# Fitting an antibody to the loop and helix of a carrier domain

A small, largely polar site poses a chemical problem: its polar groups are already satisfied by water, so a binder must replace that water with well-placed partners while burying what nonpolar surface it can. Here the target is a carrier domain-containing protein from Actinomycetes, and the binder is an antibody Fv. Every structure and binding effect described below is computed, not measured.

Target sequence: MSDRKTQADIEDDLRKVIAEIFPHQQVELTSATPLFNGGLSLNSTQMIELTLAFETFYDIELEPELLTTENFATLGSLSELLEELLDDEVSPV

Starting antibody: VH: EVQLQQSGPELVKPGASVKISCKTSGYDITGYSIYWVKQSLGKSLEWIGGNLLRYGVTTYKQFFKGKATLTVDKSSSTAYMELRSLTSEDSAVYYCARGDHDLGEVMDFWGQGTSVTVSS VL: DIVMTQSQKFMSTSVGDRVSVTCKSSQNVNNYFAWYQQKPGQSPKALIYSATSRLSGVPDHFTGSGSGTDFTLTISNVQSADLAEYFCQQVYLLPYTFGGGTKLEIK

Numbering is sequential along each chain, and antibody residues are marked heavy or light. The target's loop residues S41, L42 and N43 lead into a helix bearing S44, T45, I48, E49 and L52. Initially, the light chain covers the loop and the start of the helix, while heavy Y55 lies along the helix. Each candidate is made from, and compared with, the best design so far, called the parent sequence.

## Heavy CDR3 and light CDR1

With heavy E105K, predicted affinity decreases sharply. The glutamate rests against target T45, whereas the lysine variant cannot be placed reliably. The start of a helix generally suits negative charge, which may explain the cost of reversing it.

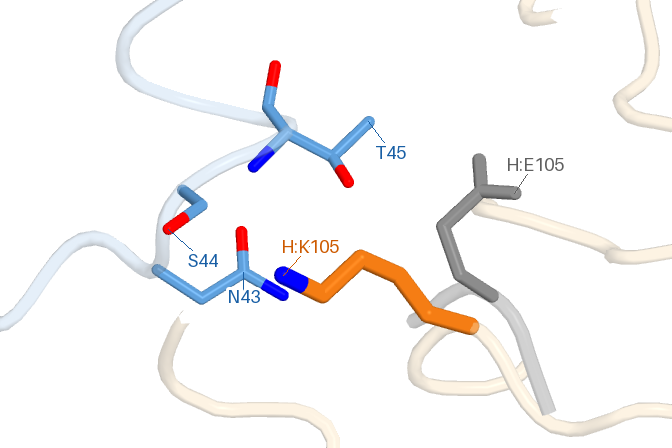
Heavy E105K is overlaid on the parent pose, with the old side chain gray, the new one orange, and target N43, S44 and T45 blue. Each close-up shows one of several predicted models, with close polar atoms joined by dashes; the text counts only contacts that most of the models share.

Light Y32I is superior by the score and enters the parent sequence. The tyrosine lay across target S41, L42 and N43, hydrogen bonding to the S41 backbone and Q46; isoleucine makes no lasting contact.

The benefit may instead come from adjustments elsewhere. Heavy V57 now meets target I48, light Q27 hydrogen bonds to target N37, and light Y92 switches its hydrogen bond from the backbone of target F36 to that of L42. These gains apparently outweigh losing the heavy R54 salt bridge to target E49 and the light V91 backbone bond to target N43.

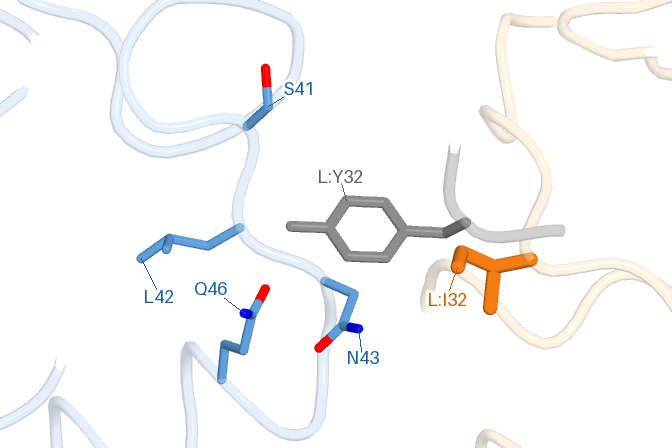
Light Y32I is shown beside target S41, L42, N43 and Q46.

## Light CDR3 where loop meets helix

Light Y92S is expected to reduce affinity. Serine preserves the main-chain hydrogen bond with target S44 but gives up the packing on N43 and the bond to L42. Light Q27 also loses target N37. The backbone bond alone seems unable to make up for the ring.

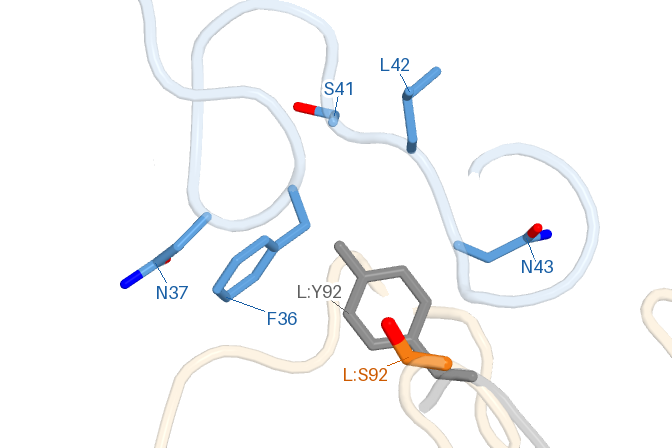
Light Y92S appears with target F36, N37, L42 and N43.

The calculation strongly disfavors light L93H. In the parent sequence, leucine sits against target N43; with histidine, no dependable pose emerges. A rigid, polar ring may fit this space poorly.

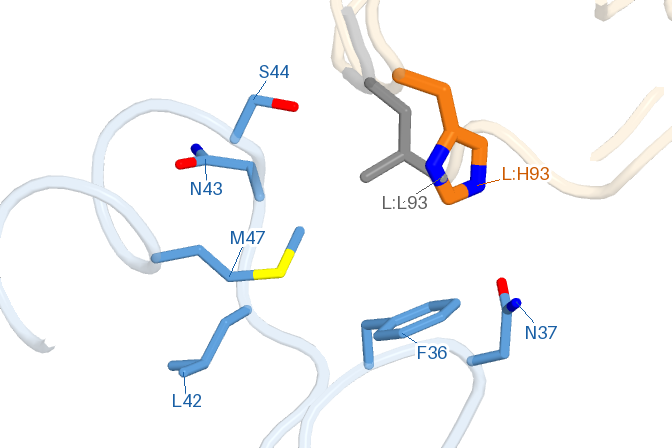
Light L93H is overlaid on the parent pose near target F36, N43 and S44.

A candidate combining light Q27I, L94K and Y96I is far inferior by the score. Light Q27 had bonded to target N37, light L94 held S44 through packing and a backbone hydrogen bond, and light Y96 only grazed S44 and T45. The new arrangement is uncertain, and no single edit can be blamed.

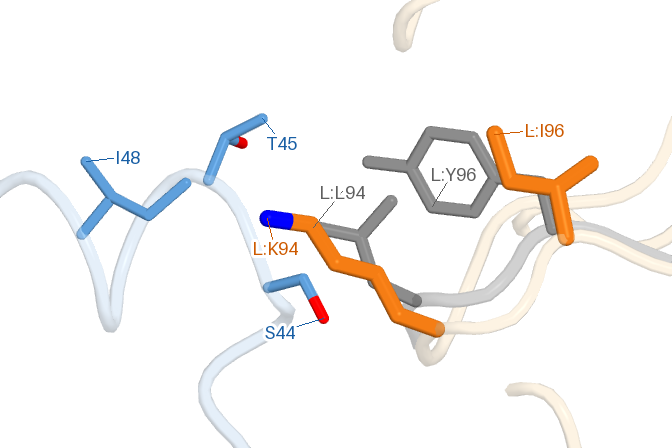
Light L94K and Y96I are overlaid on the parent pose by target S44, T45 and I48.

Heavy V57G with light L93M and L94S is expected to give a much weaker binder. The original side chains cover target I48, N43 and S44, respectively, and the variant has no trustworthy placement. Loss of branched hydrophobic surface is a plausible shared cause.

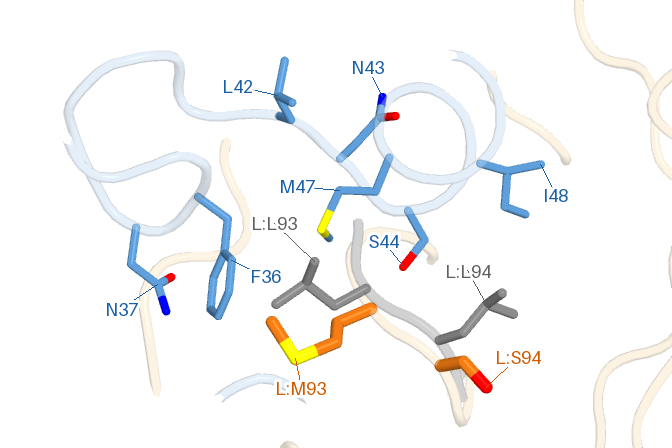
Light L93M and L94S are overlaid on the parent pose near target N43, S44 and I48.

Light Y92P greatly decreases predicted affinity. Tyrosine contacts target L42 and N43 and pairs its backbone with S44, while the proline variant finds no convincing pose. Proline removes the aromatic ring and constrains the main chain, so it probably disturbs both kinds of contact.

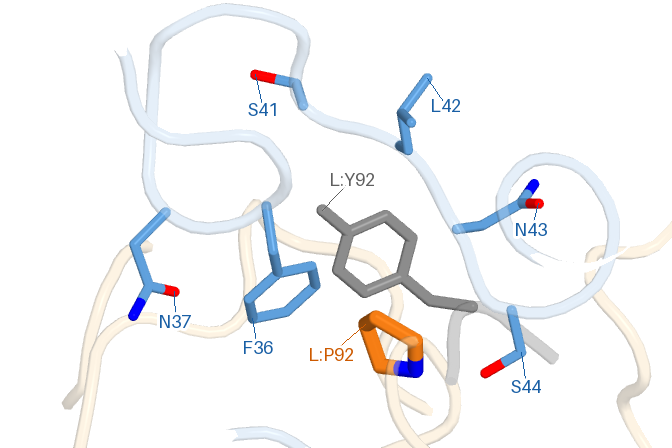
Light Y92P is shown with target L42, N43 and S44.

## The helix face and its flanks

Together, heavy Y55W, light L94I and light Y96I are heavily disfavored by the calculation. Heavy Y55 spans target T45, I48, E49 and L52 and hydrogen bonds to E49, while the light residues sit by target S44. Tryptophan adds bulk and lacks the hydroxyl, but the unresolved pose and accompanying edits leave its role open.

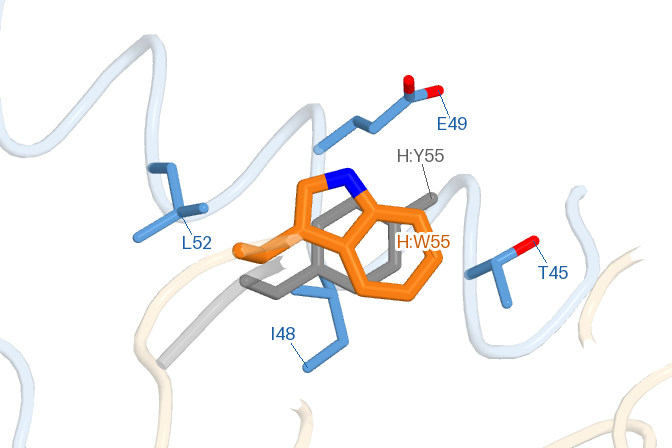
Heavy Y55W is shown against target T45, I48, E49 and L52.

Light Y96A alone is far inferior by the score. The tyrosine only brushes target S44 and T45, and alanine makes no persistent contact. Heavy Y55 also loses its packing on target T45. This suggests that the light-chain ring supports the shape of the binding site.

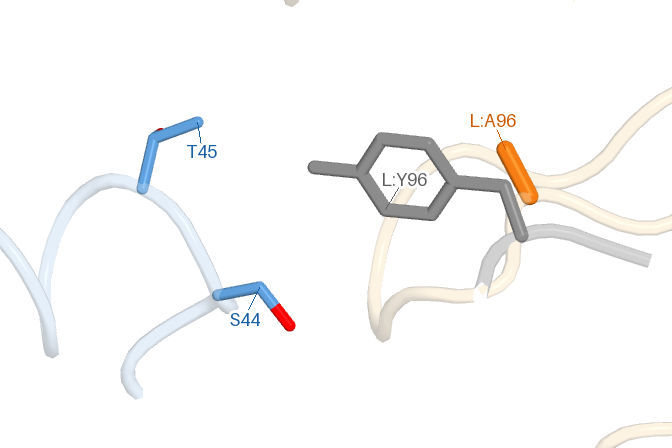
Light Y96A appears beside target S44 and T45.

Predicted affinity decreases with heavy Y55N. Asparagine keeps only the contact with target L52, abandoning T45, I48 and E49. Heavy L52 now meets target T45, and the heavy R54 salt bridge and light V91 backbone bond return. However, light Q27, Y92 and L93 lose contacts with the target loop. The gains seem too small to replace a broad ring on the helix.

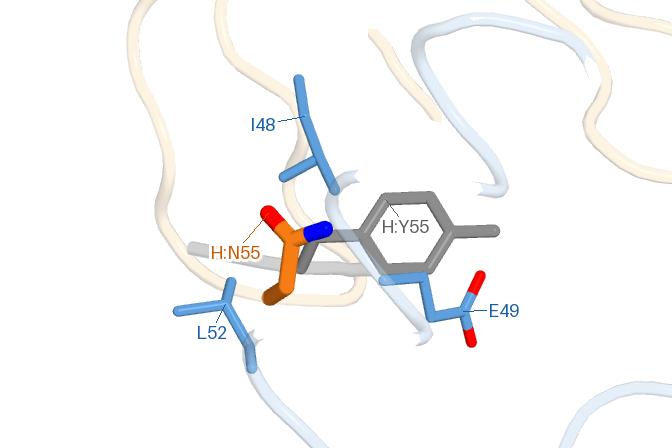
Heavy Y55N is shown near target I48, E49 and L52, with the parent overlaid on the new pose.

Heavy E105D with light Y92V and Y96N is expected to reduce affinity greatly. The pose shifts: aspartate hydrogen bonds to target S44 and T45, asparagine skims S44, and valine lies against F36 without the former backbone bond to S44. New contacts form elsewhere, but heavy V57 and light Q27 and L93 lose their previous partners. New hydrogen bonds evidently do not guarantee a better overall fit.

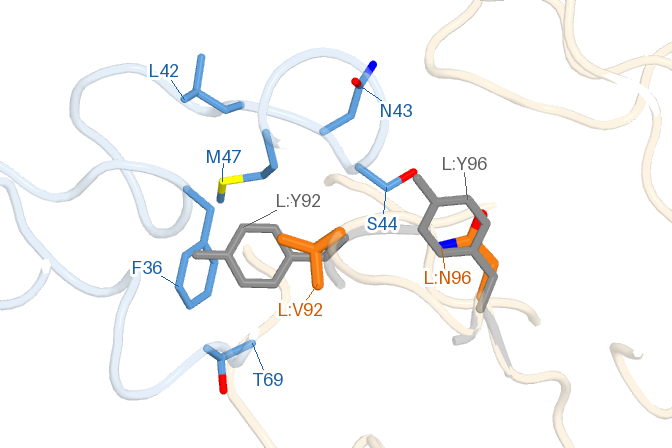
Light Y92V and Y96N appear near target F36, N43 and S44, with the parent overlaid on the new pose.

## The light-chain loops and their neighbors

Light N30H is inferior by the score. Histidine presses against target S41, which asparagine scarcely reached, but the bonds from light Q27 to target N37 and light Y92 to target L42 disappear. The added contact may displace more useful ones.

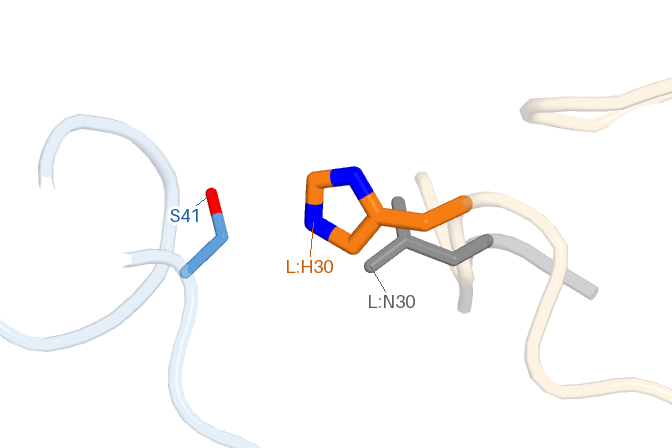
Light N30H is shown next to target S41.

The light Y96Q candidate is expected to be a far weaker binder. Tyrosine's marginal contact with target S44 and T45 does not explain this, and the variant's pose is undetermined. As with alanine, lost structural support is a reasonable inference.

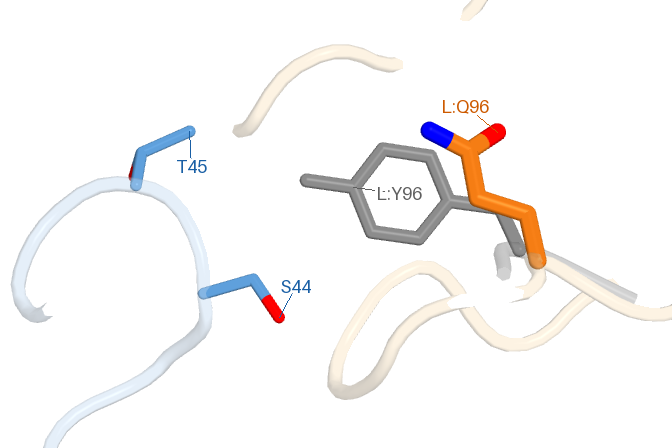
Light Y96Q is overlaid on the parent pose beside target S44 and T45.

Light L94F increases predicted affinity and is carried forward. Phenylalanine retains the backbone hydrogen bond and packing at target S44 and also reaches I48. It probably helps by burying hydrophobic helix surface without sacrificing the polar contact.

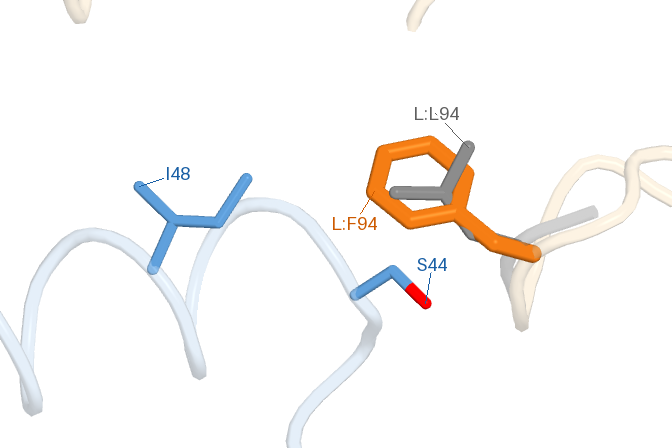
Light L94F appears with target S44 and I48.

Light F94S is strongly disfavored by the calculation. The ring that covered target S44 and I48 is gone, and no reliable pose remains. Serine could in principle make the same backbone bond, so side-chain packing appears important here.

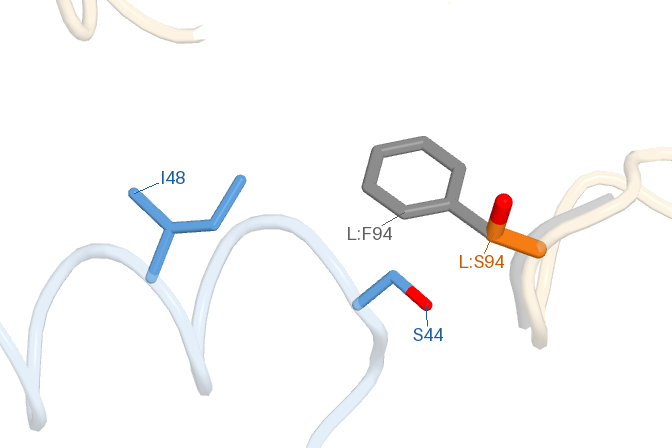
Light F94S is overlaid on the parent pose by target S44 and I48.

Heavy E105N with light Y92S and F94Y sharply decreases predicted affinity. Tyrosine preserves phenylalanine's contacts, but asparagine only grazes target N43 and T45. Serine keeps just the backbone bond to target S44, losing N37, L42 and N43. Light Y92S was unfavorable alone in an earlier parent sequence and likely contributes, though its share is unknown.

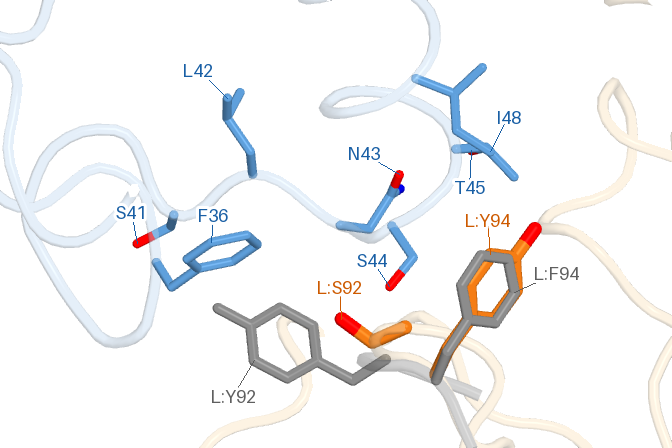
Light Y92S and F94Y are shown with target L42, N43, S44 and I48.

The combination of light N30L, I32D and Y92H is expected to enhance affinity and becomes the parent sequence. Leucine, like asparagine before it, hardly reaches target S41. Aspartate adds a hydrogen bond to target N43 where isoleucine had no steady partner. Histidine loses the bonds to the target N37 and L42 backbones and the packing on L42, yet still covers N43 and pairs with the S44 backbone. A better fit around target N43 may explain the gain, but no edit is tested alone.

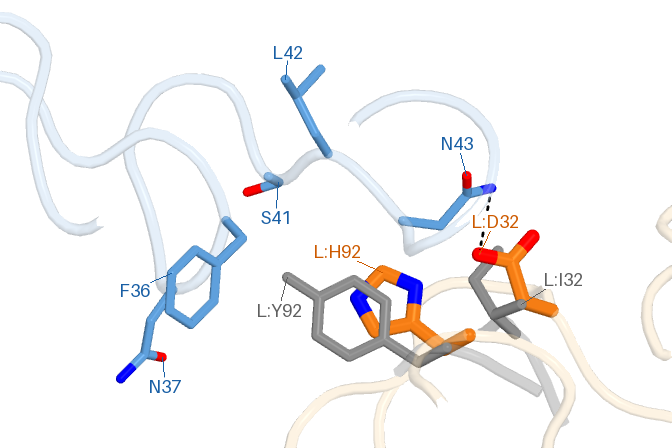
Light Y92H and I32D appear near target N37, S41, L42 and N43.

Heavy L52S with light L93F and F94Y is far inferior by the score. Heavy L52 had lightly touched target T45, light L93 covered N43, and light F94 covered S44 and I48. The variant cannot be positioned with confidence. Crowding at light 93 would fit the earlier histidine result, but remains conjecture.

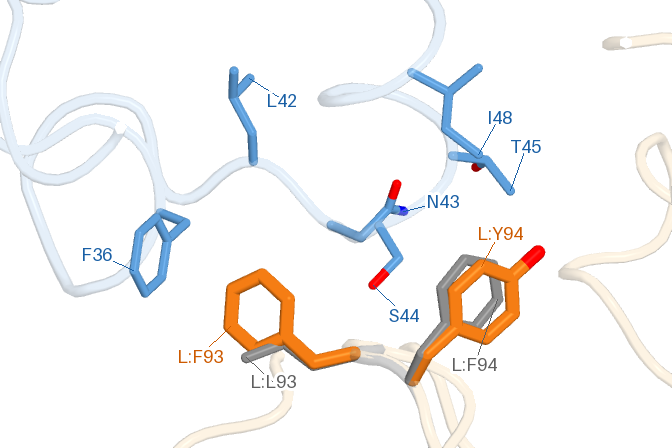
Light L93F and F94Y are overlaid on the parent pose near target N43, S44 and I48.

## What the site asks of a binder

The best design carries light N30L, Y32D, Y92H and L94F. It is far superior to the start by the score, and its interface is predicted with confidence.

Final antibody: VH: EVQLQQSGPELVKPGASVKISCKTSGYDITGYSIYWVKQSLGKSLEWIGGNLLRYGVTTYKQFFKGKATLTVDKSSSTAYMELRSLTSEDSAVYYCARGDHDLGEVMDFWGQGTSVTVSS VL: DIVMTQSQKFMSTSVGDRVSVTCKSSQNVLNDFAWYQQKPGQSPKALIYSATSRLSGVPDHFTGSGSGTDFTLTISNVQSADLAEYFCQQVHLFPYTFGGGTKLEIK

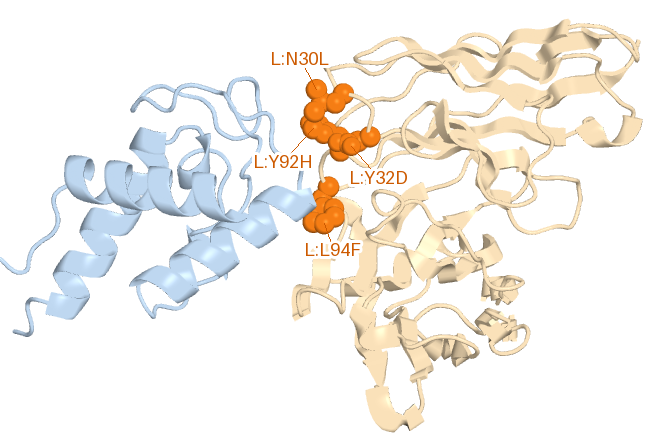
The final complex shows the target in pale blue and the antibody in pale orange, with side chains changed from the start as orange spheres.

Along the helix, the predictions favor broad packing: tyrosine at heavy 55, which also hydrogen bonds to target E49, with heavy V57 and light F94 against target I48. At the helix start, they favor glutamate at heavy 105 beside target T45, and backbone hydrogen bonds from light 92 and 94 to target S44. Around target N43, the preferred arrangement combines a ring at light 92, leucine at light 93 and a small hydrogen-bond acceptor, aspartate, at light 32.

The predictions argue against lysine at heavy 105, serine or proline at light 92, histidine at light 93, and small polar replacements at heavy 55 or light 94. They also favor keeping light Y96, a reminder that a residue with little direct contact can still be hard to replace.